A single glutamate stands out in this binding site: it sits on a β-strand among mostly greasy and small polar neighbours, and one lysine of the binder forms a salt bridge with it. The target is FliW, a bacterial flagellar assembly factor that binds flagellin, and the binder is a nanobody. Both are numbered sequentially along the chains shown.

Target, FliW: MDTFTAKSGRQYSPLPIDGTQGFPQFFSLLFGGQTYHFRLYVNIPAGLLNDRSAFMELPSAAAFLVVQVEREVSDGTRETIFLRKVAPELEYEAENLALIFPRQLVARNNLNGQGDFGSQVIGGIAPR

Starting nanobody: QVQLVESGGGLVQPGGSLRLSCVASGFTFSSYAMNWFRQAPGKEREFVAGVTSSYGILYYADSVKGRFTVSRDDAKNTVYLQMNSLKPEDTGVYYCKRSDLFSTEALWGQGTQVTVSS

Predicted complex (target, then binder):
């Protein structure tokens, strides 16, 4: 079973986040006749990029997972409906979407490219 | 025995179409999101498309959006990938994957080869 119920009672389905593709990463989804574009990236100070620790449990003191969601409009342009540093304990709302990011383990090697380095980033989506 | 078996791959000319199937057995198919990935020679496996178990949500990589359609038939334990307007860059082995949010184990099929060439 790949869904879960948050404390609010809302049931979330998985977002197609694949840690092996690295960060930033992008995907689109179709829901309710609307197209949404997701961008996930890690906001991290340059000095911490050279720390060779294998993993970061986000959020850390200066590093955060950032999620951007854009809705595609009828003329092909995009409207940003969500742009936040996300915390694993919070549920978020963006127009007709509910979002949650309960697991945010990022391997440092995935900041520099693709590879099976052990990142585990889990995101969920539900209707609002 | 838990299993995913892909079929429907083949050789097709640019602009052509193929429909891939992935038949699942050994688990409650309707409870899982199902995804398609592909791997070209010398490249990492990449996400192509997926469909959730709840809410009818469809996901697409930007490179295939508008050309590929993912769907599922829970009565047949099958997920489909309809591939239209195929391009040489779509060439690769296509894999079916069962998603599991809270397990480190992924369930993958063995793959089906898609070759787009003149």
């Amino acid at each position: 079973m790949d869904t879960f119920t948050a404390k609010s009672g809302r049931q979330y389905s998985p977002l197609p986040i694949d840690g092996t593709q690295g960060f930033p990463q992008f995907f689109s989804l179709l829901f309710g006749g609307q197209t949404y574009h997701f961008r996930l990236y890690v906001n991290i100070p340059a000095g911490l990029l050279n720390d060779r620790s294998a993993f970061m449990e986000l959020p850390s003191a200066a590093a955060f997972l950032v999620v951007q969601v854009e809705r595609e409009v009828s003329d092909g342009t995009r409207e940003t409906i969500f742009l936040r540093k996300v915390a694993p304990e919070l549920e978020y709302e963006a127009e007709n979407l509910a979002l949650i990011f309960p697991r945010q383990l990022v391997a440092r090697n995935n900041l520099n490219g693709q590879g099976d380095f052990g990142s585990q980033v889990i995101g969920g989506i539900a209707p609002r | 025995q838990v299993q995913l078996v892909e079929s429907g791959g083949g050789l097709v000319q640019p602009g052509g179409s193929l429909r891939l199937s992935c038949v699942a057995s050994g688990f409650t198919f309707s409870s899982y999101a199902m995804n398609w990935f592909r791997q070209a020679p010398g490249k990492e496996r990449e996400f192509v498309a997926g469909v959730t178990s709840s809410y009818g949500i469809l996901y697409y990589a930007d490179s295939v959006k508008g050309r590929f359609t993912v769907s599922r038939d829970d009565a047949k334990n099958t997920v489909y990938l309809q591939m239209n307007s195929l391009k040489p860059e779509d060439t690769g082995v296509y894999y079916c994957k069962r998603s599991d949010l809270f397990s480190t184990e992924a369930l993958w099929g063995q793959g089906t080869q898609v070759t787009v060439s003149s």

Every structure and every verdict on binding below is computed, drawn from a prediction model's assessment of the interface; nothing has been measured.

The glutamate is the target's E72, and its partner is the binder's K65, which also lies against the target's T35 and H37. Nearby, the binder's Y60 and L58 pair backbone to backbone with the target's S28 and L30, extending along a strand edge. The rest of the site is greasier. The target's P14, P16, L29, F31, A126 and P127 offer surfaces for side chains from the second binder loop (CDR2), while its F4 and I122 face the third (CDR3). The target's first residues, M1 and D2, meet the first loop (CDR1). Each variant is compared with the reference, meaning the best design so far; at first, that is the starting nanobody.

## Variant 1: Y55→T

The Y55→T mutation is predicted to hurt binding badly. In the reference, Y55 in CDR2 hydrogen-bonds to the backbone of the target's Q11 and rests against A126 and P127. With T55 the model finds no placement it trusts, so the new contacts are unknown. Threonine keeps a hydroxyl but is far smaller, so it probably cannot cover the same greasy surface. The starting design stays the reference.

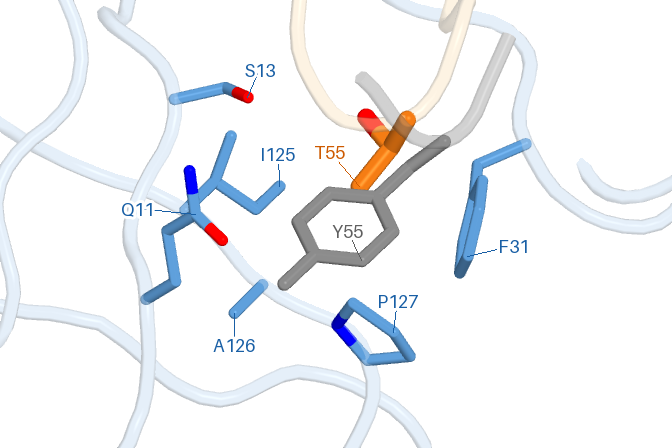
Close-up of Y55→T laid onto the earlier design's pose, with the old side chain gray, the new one orange and target residues including Q11, A126 and P127 blue. Here and below, any dashes link polar atoms that lie close in one sampled model; a bond that most other predictions lack is treated as absent in the text.

## Variant 2: Y59→V/L101→R

The Y59→V/L101→R variant is predicted to bind less strongly, by a clear margin. Y59, in CDR2, hydrogen-bonds to the backbone of the target's P14 and covers L15, P16 and L29. L101, in CDR3, nestles among D2, F4, P14 and I122. The model gives no dependable arrangement for the double variant. Valine gives up an aromatic ring, and arginine brings charge to a largely greasy patch; either could plausibly cost binding, but the pair cannot show which does. The reference is unchanged.

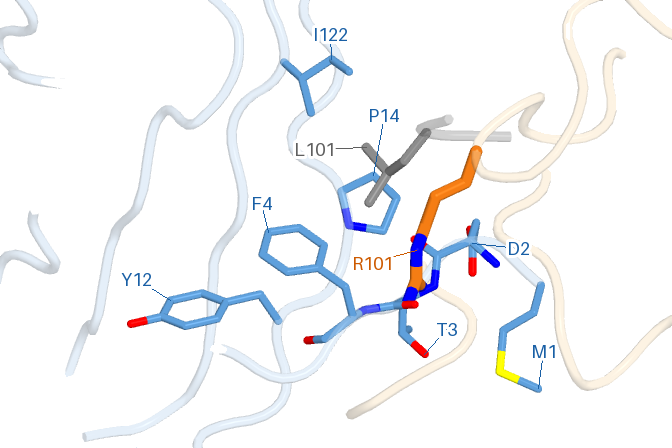
Close-up of L101→R laid onto the earlier design's pose, with target residues including D2, F4, P14 and I122.

## Variant 3: L101→S

In our computational screen, L101→S is predicted to weaken binding by a large margin. This mutation tests position 101 alone. The leucine's contacts with the target's D2, F4, P14 and I122 are at stake, and no trustworthy pose shows what S101 does instead. Serine is small and polar, so it likely leaves the greasy surfaces of F4 and I122 poorly covered. The starting design remains the reference.

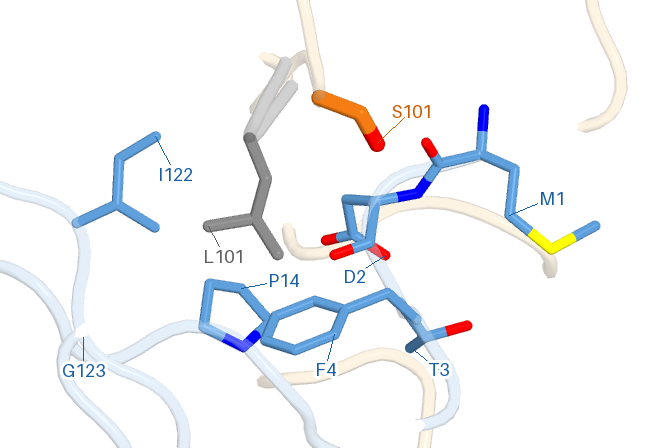
Close-up of L101→S laid onto the earlier design's pose, with target residues including D2, F4, P14 and I122.

## Variant 4: L58→F/F102→L

For L58→F/F102→L, the model expects binding to fall a long way. L58, in CDR2, shares a backbone-to-backbone hydrogen bond with the target's L30, while F102, in CDR3, lies against F4. The bound arrangement of the new pair is uncertain. Phenylalanine is bulkier than leucine, and the swap at 102 removes an aromatic ring, so either change may contribute. Nothing here separates them, and the reference stays put.

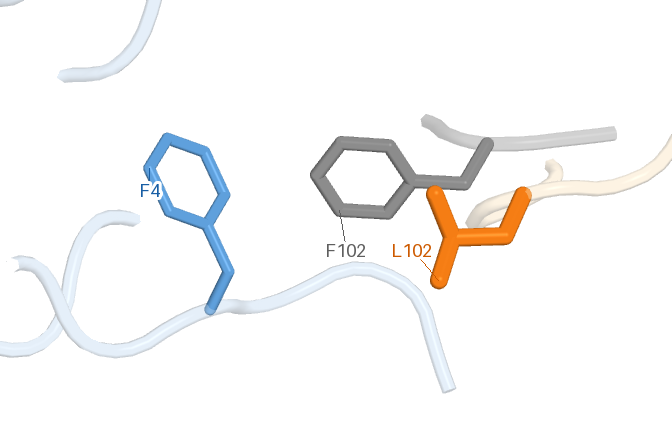
Close-up of F102→L laid onto the earlier design's pose, beside the target's F4.

## Variant 5: A33→W

Variant A33→W gives a predicted affinity loss, and a large one. A33, in CDR1, is small: its backbone hydrogen-bonds to the target's D2, and its side chain touches P14. The model cannot place the tryptophan variant with confidence. Tryptophan is much the larger side chain, so crowding next to P14 is a reasonable suspicion, though not one the model demonstrates. The starting design is still the reference.

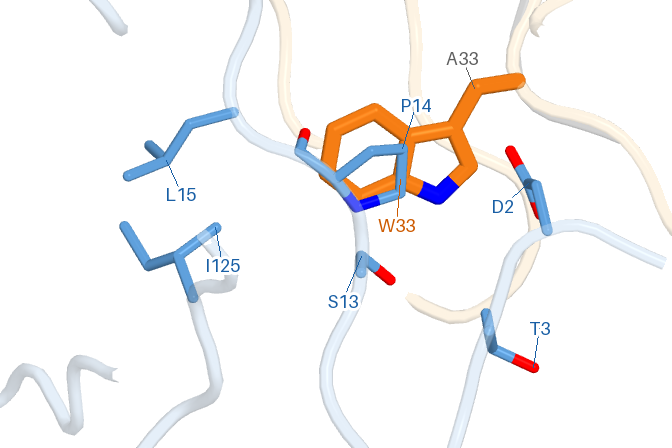
Close-up of A33→W laid onto the earlier design's pose, with target residues including D2, S13 and P14.

## Variant 6: G56→Y/I57→V

With G56→Y/I57→V on the binder, predicted binding is far down against the reference. Both residues are in CDR2. G56 makes only a glancing contact with the target's L30, whereas I57 covers L29 and F31. No reliable pose emerges for the variant. The mutations put a large ring where there was no side chain and trim a greasy one next door; bulk at 56 may be the heavier burden, but the two were not tested apart. The reference is kept.

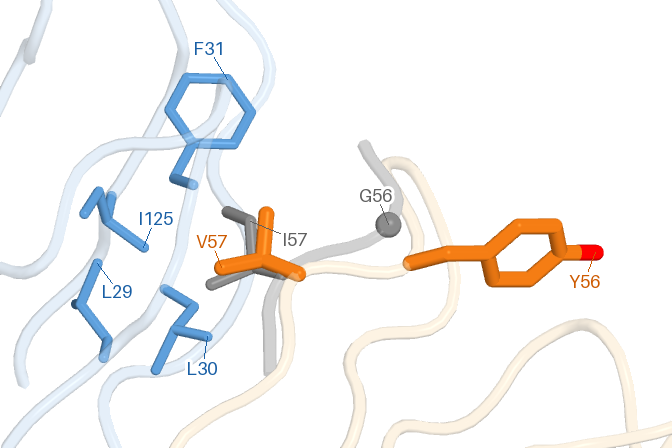
Close-up of I57→V and G56→Y laid onto the earlier design's pose, with target residues L29, L30, F31 and I125.

## Variant 7: Y55→H

The Y55→H change is predicted to hurt binding severely. Y55 again stands to lose its hydrogen bond to the backbone of the target's Q11 and its packing against A126 and P127. The model offers no firm position for H55. Histidine is aromatic, but it is smaller and more polar than tyrosine and lacks the hydroxyl, so a ring alone is probably not enough. The starting nanobody remains the reference.

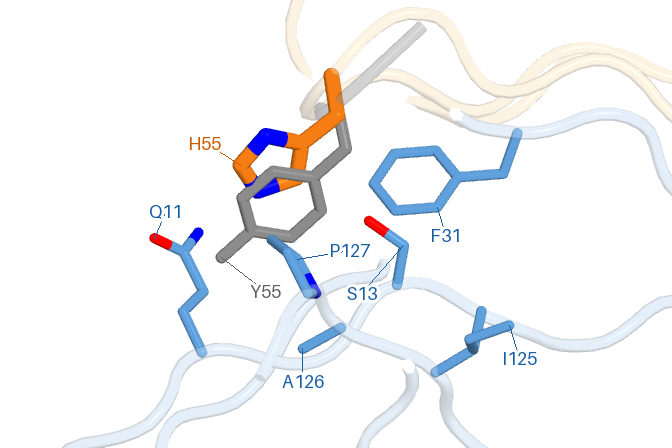
Close-up of Y55→H laid onto the earlier design's pose, with target residues including Q11, A126 and P127.

## Variant 8: T52→S/S54→Q

The T52→S/S54→Q variant is predicted to bind more strongly, by a clear margin. Both positions are in CDR2. T52 packs against the target's S13, and S52 keeps only a trace of that contact. S54 makes slight contact with T3, Q11 and S13, while the longer Q54 lies firmly against T3. Elsewhere, Y55 gains packing on S13 and Y32 loses its packing on M1. The extra reach of glutamine may help, but the mutations came together, so neither earns the credit alone. This double variant becomes the reference.

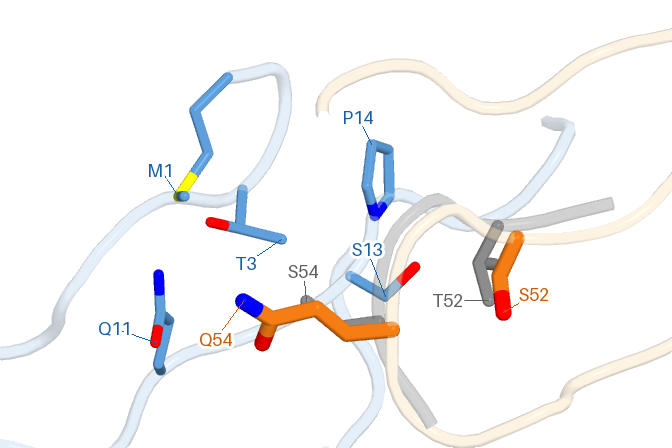
Close-up of S54→Q and T52→S, with target residues including T3, Q11 and S13.

## Variant 9: Y59→P

In our computational screen, Y59→P is predicted to weaken binding greatly. In the new reference, Y59 hydrogen-bonds to the backbone of the target's P14 and packs on P16 and L29. P59 has no settled pose. Proline is smaller and has neither ring nor hydroxyl to match tyrosine's, so it probably cannot replace tyrosine's cover over this greasy stretch. The reference does not move.

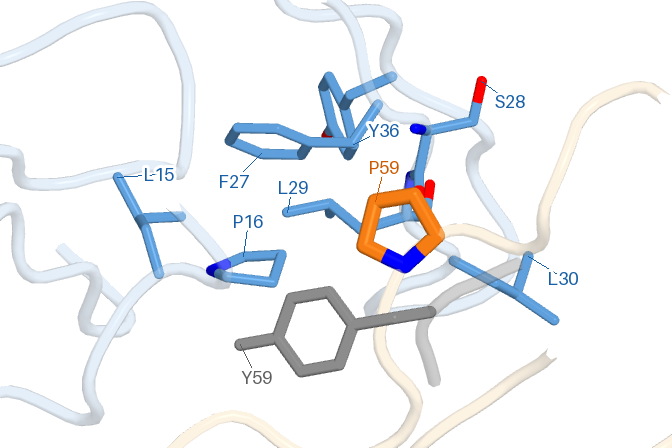
Close-up of Y59→P laid onto the earlier design's pose, with target residues including P16, F27 and L29.

## Variant 10: F102→Y

For F102→Y, the model expects binding to rise clearly. F102, in CDR3, packs on the target's D2, T3 and F4; Y102 packs on I122 instead. The binder's Y32 also regains its packing on M1. Tyrosine keeps the aromatic ring and adds a polar hydroxyl, but no new hydrogen bond appears at 102, so the contacts do not fully explain the gain. The mutation is carried forward in the new reference.

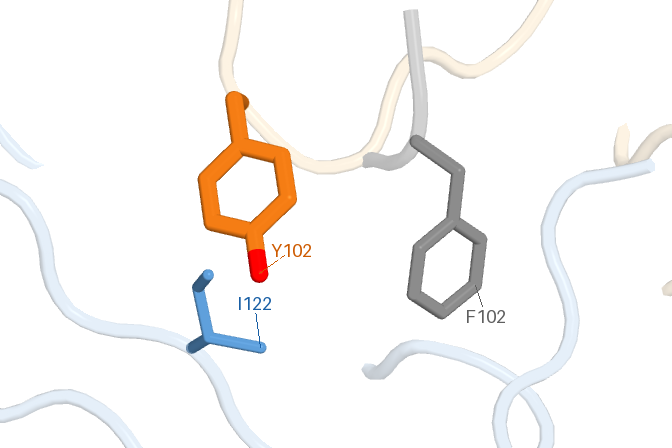
Close-up of F102→Y, with the old binder laid onto the new pose, beside the target's I122.

## Variant 11: L58→V

Variant L58→V gives a predicted affinity loss, plain rather than large. L58 forms a backbone-to-backbone hydrogen bond with the target's L30 and packs on it, and V58 keeps both contacts. The one listed loss is elsewhere, where K65 no longer packs on S28. Valine is slightly smaller, so it may fill the space beside L30 less well, but the contacts leave the drop largely unexplained. The reference keeps its leucine.

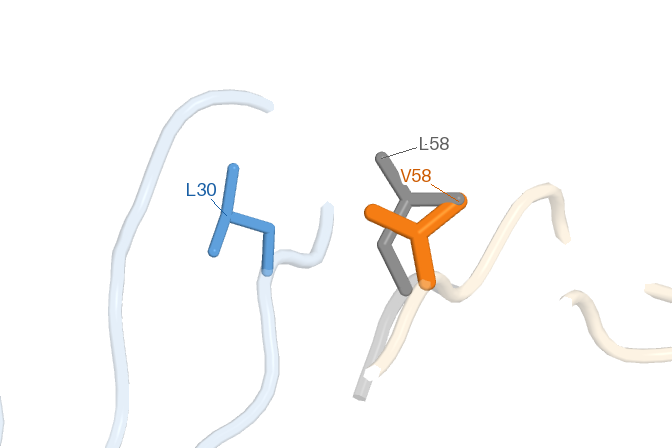
Close-up of L58→V beside the target's L30.

## Variant 12: A33→N

With A33→N on the binder, predicted binding is clearly up against the reference. Like A33, N33 hydrogen-bonds to the target's D2 through its backbone. Its side chain adds hydrogen bonds to S13 and to the backbone of P14, and it packs on P14. Y32 gains packing on D2, E44 on Q114 and Y59 on F27. In exchange, S53 loses its hydrogen bond to D2, Y55 its packing on F31, and Y59 its hydrogen bond to the backbone of P14. A compact polar side chain likely suits this spot because it can bond where alanine cannot. This variant becomes the reference.

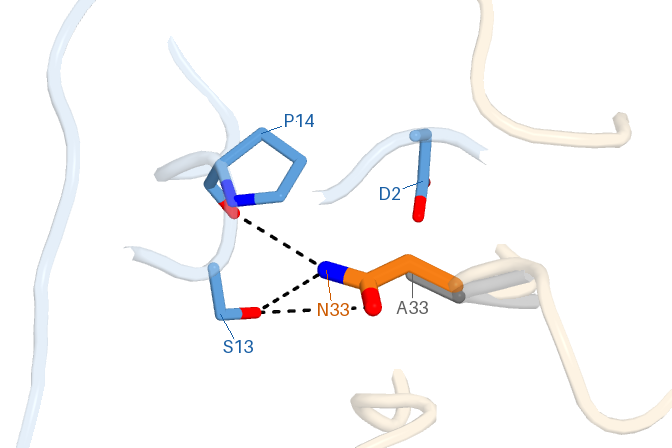
Close-up of A33→N, with target residues D2, S13 and P14.

## Variant 13: Y55→G

The Y55→G change is predicted to hurt binding badly. By now Y55 packs on the target's S13 as well as A126 and P127, and still hydrogen-bonds to the backbone of Q11. Glycine has no side chain to do any of this, which probably accounts for much of the loss, although the model reaches no secure pose. The reference stands.

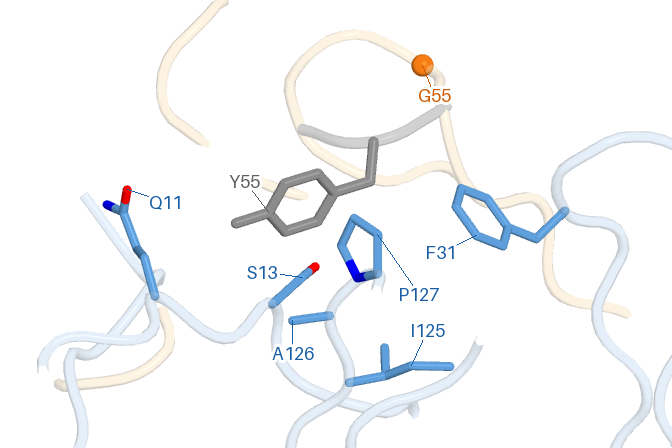
Close-up of Y55→G laid onto the earlier design's pose, with target residues including Q11, S13, A126 and P127.

## Variant 14: N33→I

The N33→I variant is predicted to bind much less strongly. I33 keeps the backbone hydrogen bond to the target's D2 and the packing on P14, but the side-chain bonds to S13 and to the backbone of P14 disappear. Some contacts appear elsewhere: Q54 bonds to Q11, Y55 packs on F31 and L58 on L30. Others go: Y59 on F27, Y60 on L30 and K65 on S28. Isoleucine is greasy and cannot form side-chain hydrogen bonds, a likely part of the cost. N33 stays in the reference.

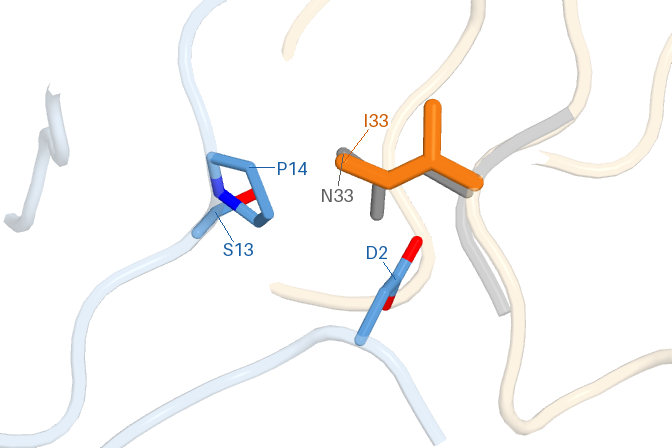
Close-up of N33→I, with target residues D2, S13 and P14.

## Variant 15: Y55→L

In our computational screen, Y55→L is predicted to weaken binding by a large margin. Leucine is greasy, as A126 and P127 on the target might seem to invite, but it has no ring and no hydroxyl to bond with the backbone of Q11. The model does not commit to a pose for L55. The likeliest reading is that this position needs tyrosine's size and polarity together. The reference is unchanged.

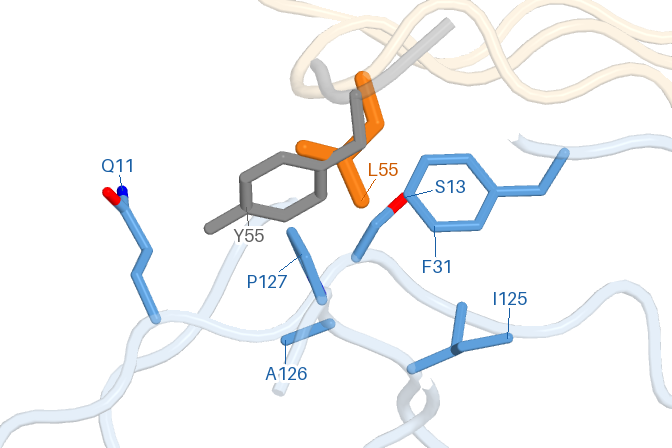
Close-up of Y55→L laid onto the earlier design's pose, with target residues including Q11, S13, A126 and P127.

## Variant 16: S31→N/S52→G

For S31→N/S52→G, the model expects binding to fall steeply. S31, in CDR1, packs on the target's M1 and pairs backbone to backbone with D2; N31 keeps only the packing. S52 barely meets S13, and G52 has no lasting contact. N33 loses its hydrogen bond to the backbone of P14, Y32 its packing on D2 and Y55 its packing on S13. Y59 regains its bond to the backbone of P14, Y55 packs on F31 and L58 on L30. The lost hydrogen bonds near D2 and P14 may matter most, but the mutations are not separated. The reference holds.

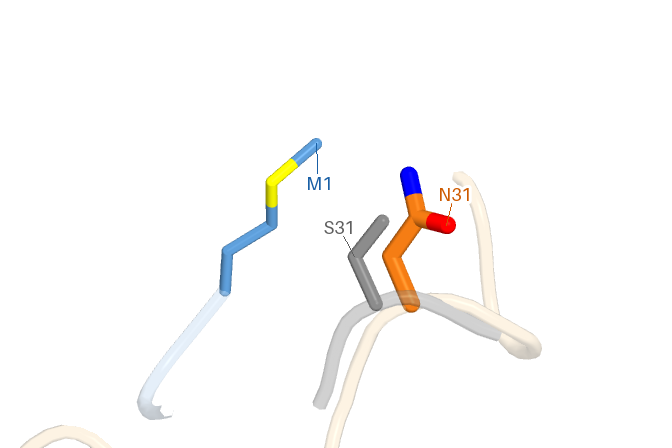
Close-up of S31→N beside the target's M1.

## The best design and what the site wants

The overall best is the A33→N variant, which also carries T52→S, S54→Q and F102→Y. It is predicted to bind far better than the starting nanobody.

Best nanobody: QVQLVESGGGLVQPGGSLRLSCVASGFTFSSYNMNWFRQAPGKEREFVAGVSSQYGILYYADSVKGRFTVSRDDAKNTVYLQMNSLKPEDTGVYYCKRSDLYSTEALWGQGTQVTVSS

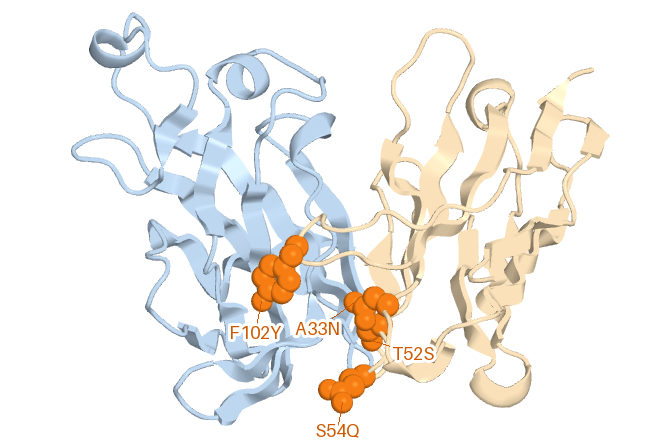
The whole final complex, with the target pale blue, the binder pale orange and the side chains that differ from the start shown as orange spheres.

The predictions favor a tyrosine at binder position 55, where it packs on the target's S13, A126 and P127 and bonds to the backbone of Q11. Threonine, histidine, glycine and leucine all fare far worse there, so a partial substitute is best avoided. Position 59 also appears to want its tyrosine, perhaps more for greasy cover than for its hydrogen bond, which the best design does without. Proline fails there alone; valine was tried only alongside another mutation.

Position 101 favors a greasy leucine facing the target's F4 and I122. Serine is a poor choice, and arginine is doubtful, having been tested only in a pair. At 102 an aromatic side chain looks preferable, with tyrosine ahead of phenylalanine; the case against leucine is again confounded.

Position 33, beside the target's S13 and P14, favors a small polar side chain. Asparagine improves on alanine, while bulky tryptophan and greasy isoleucine are strongly disfavored. Leucine at 58 is worth keeping, since even valine costs something.

Glutamine at 54 with serine at 52 is favorable as a pair. Changes at 31, 56 and 57 call for caution, because their losses came in combinations. K65, facing the target's E72, was never varied; keeping its positive charge is sensible chemistry rather than a tested lesson.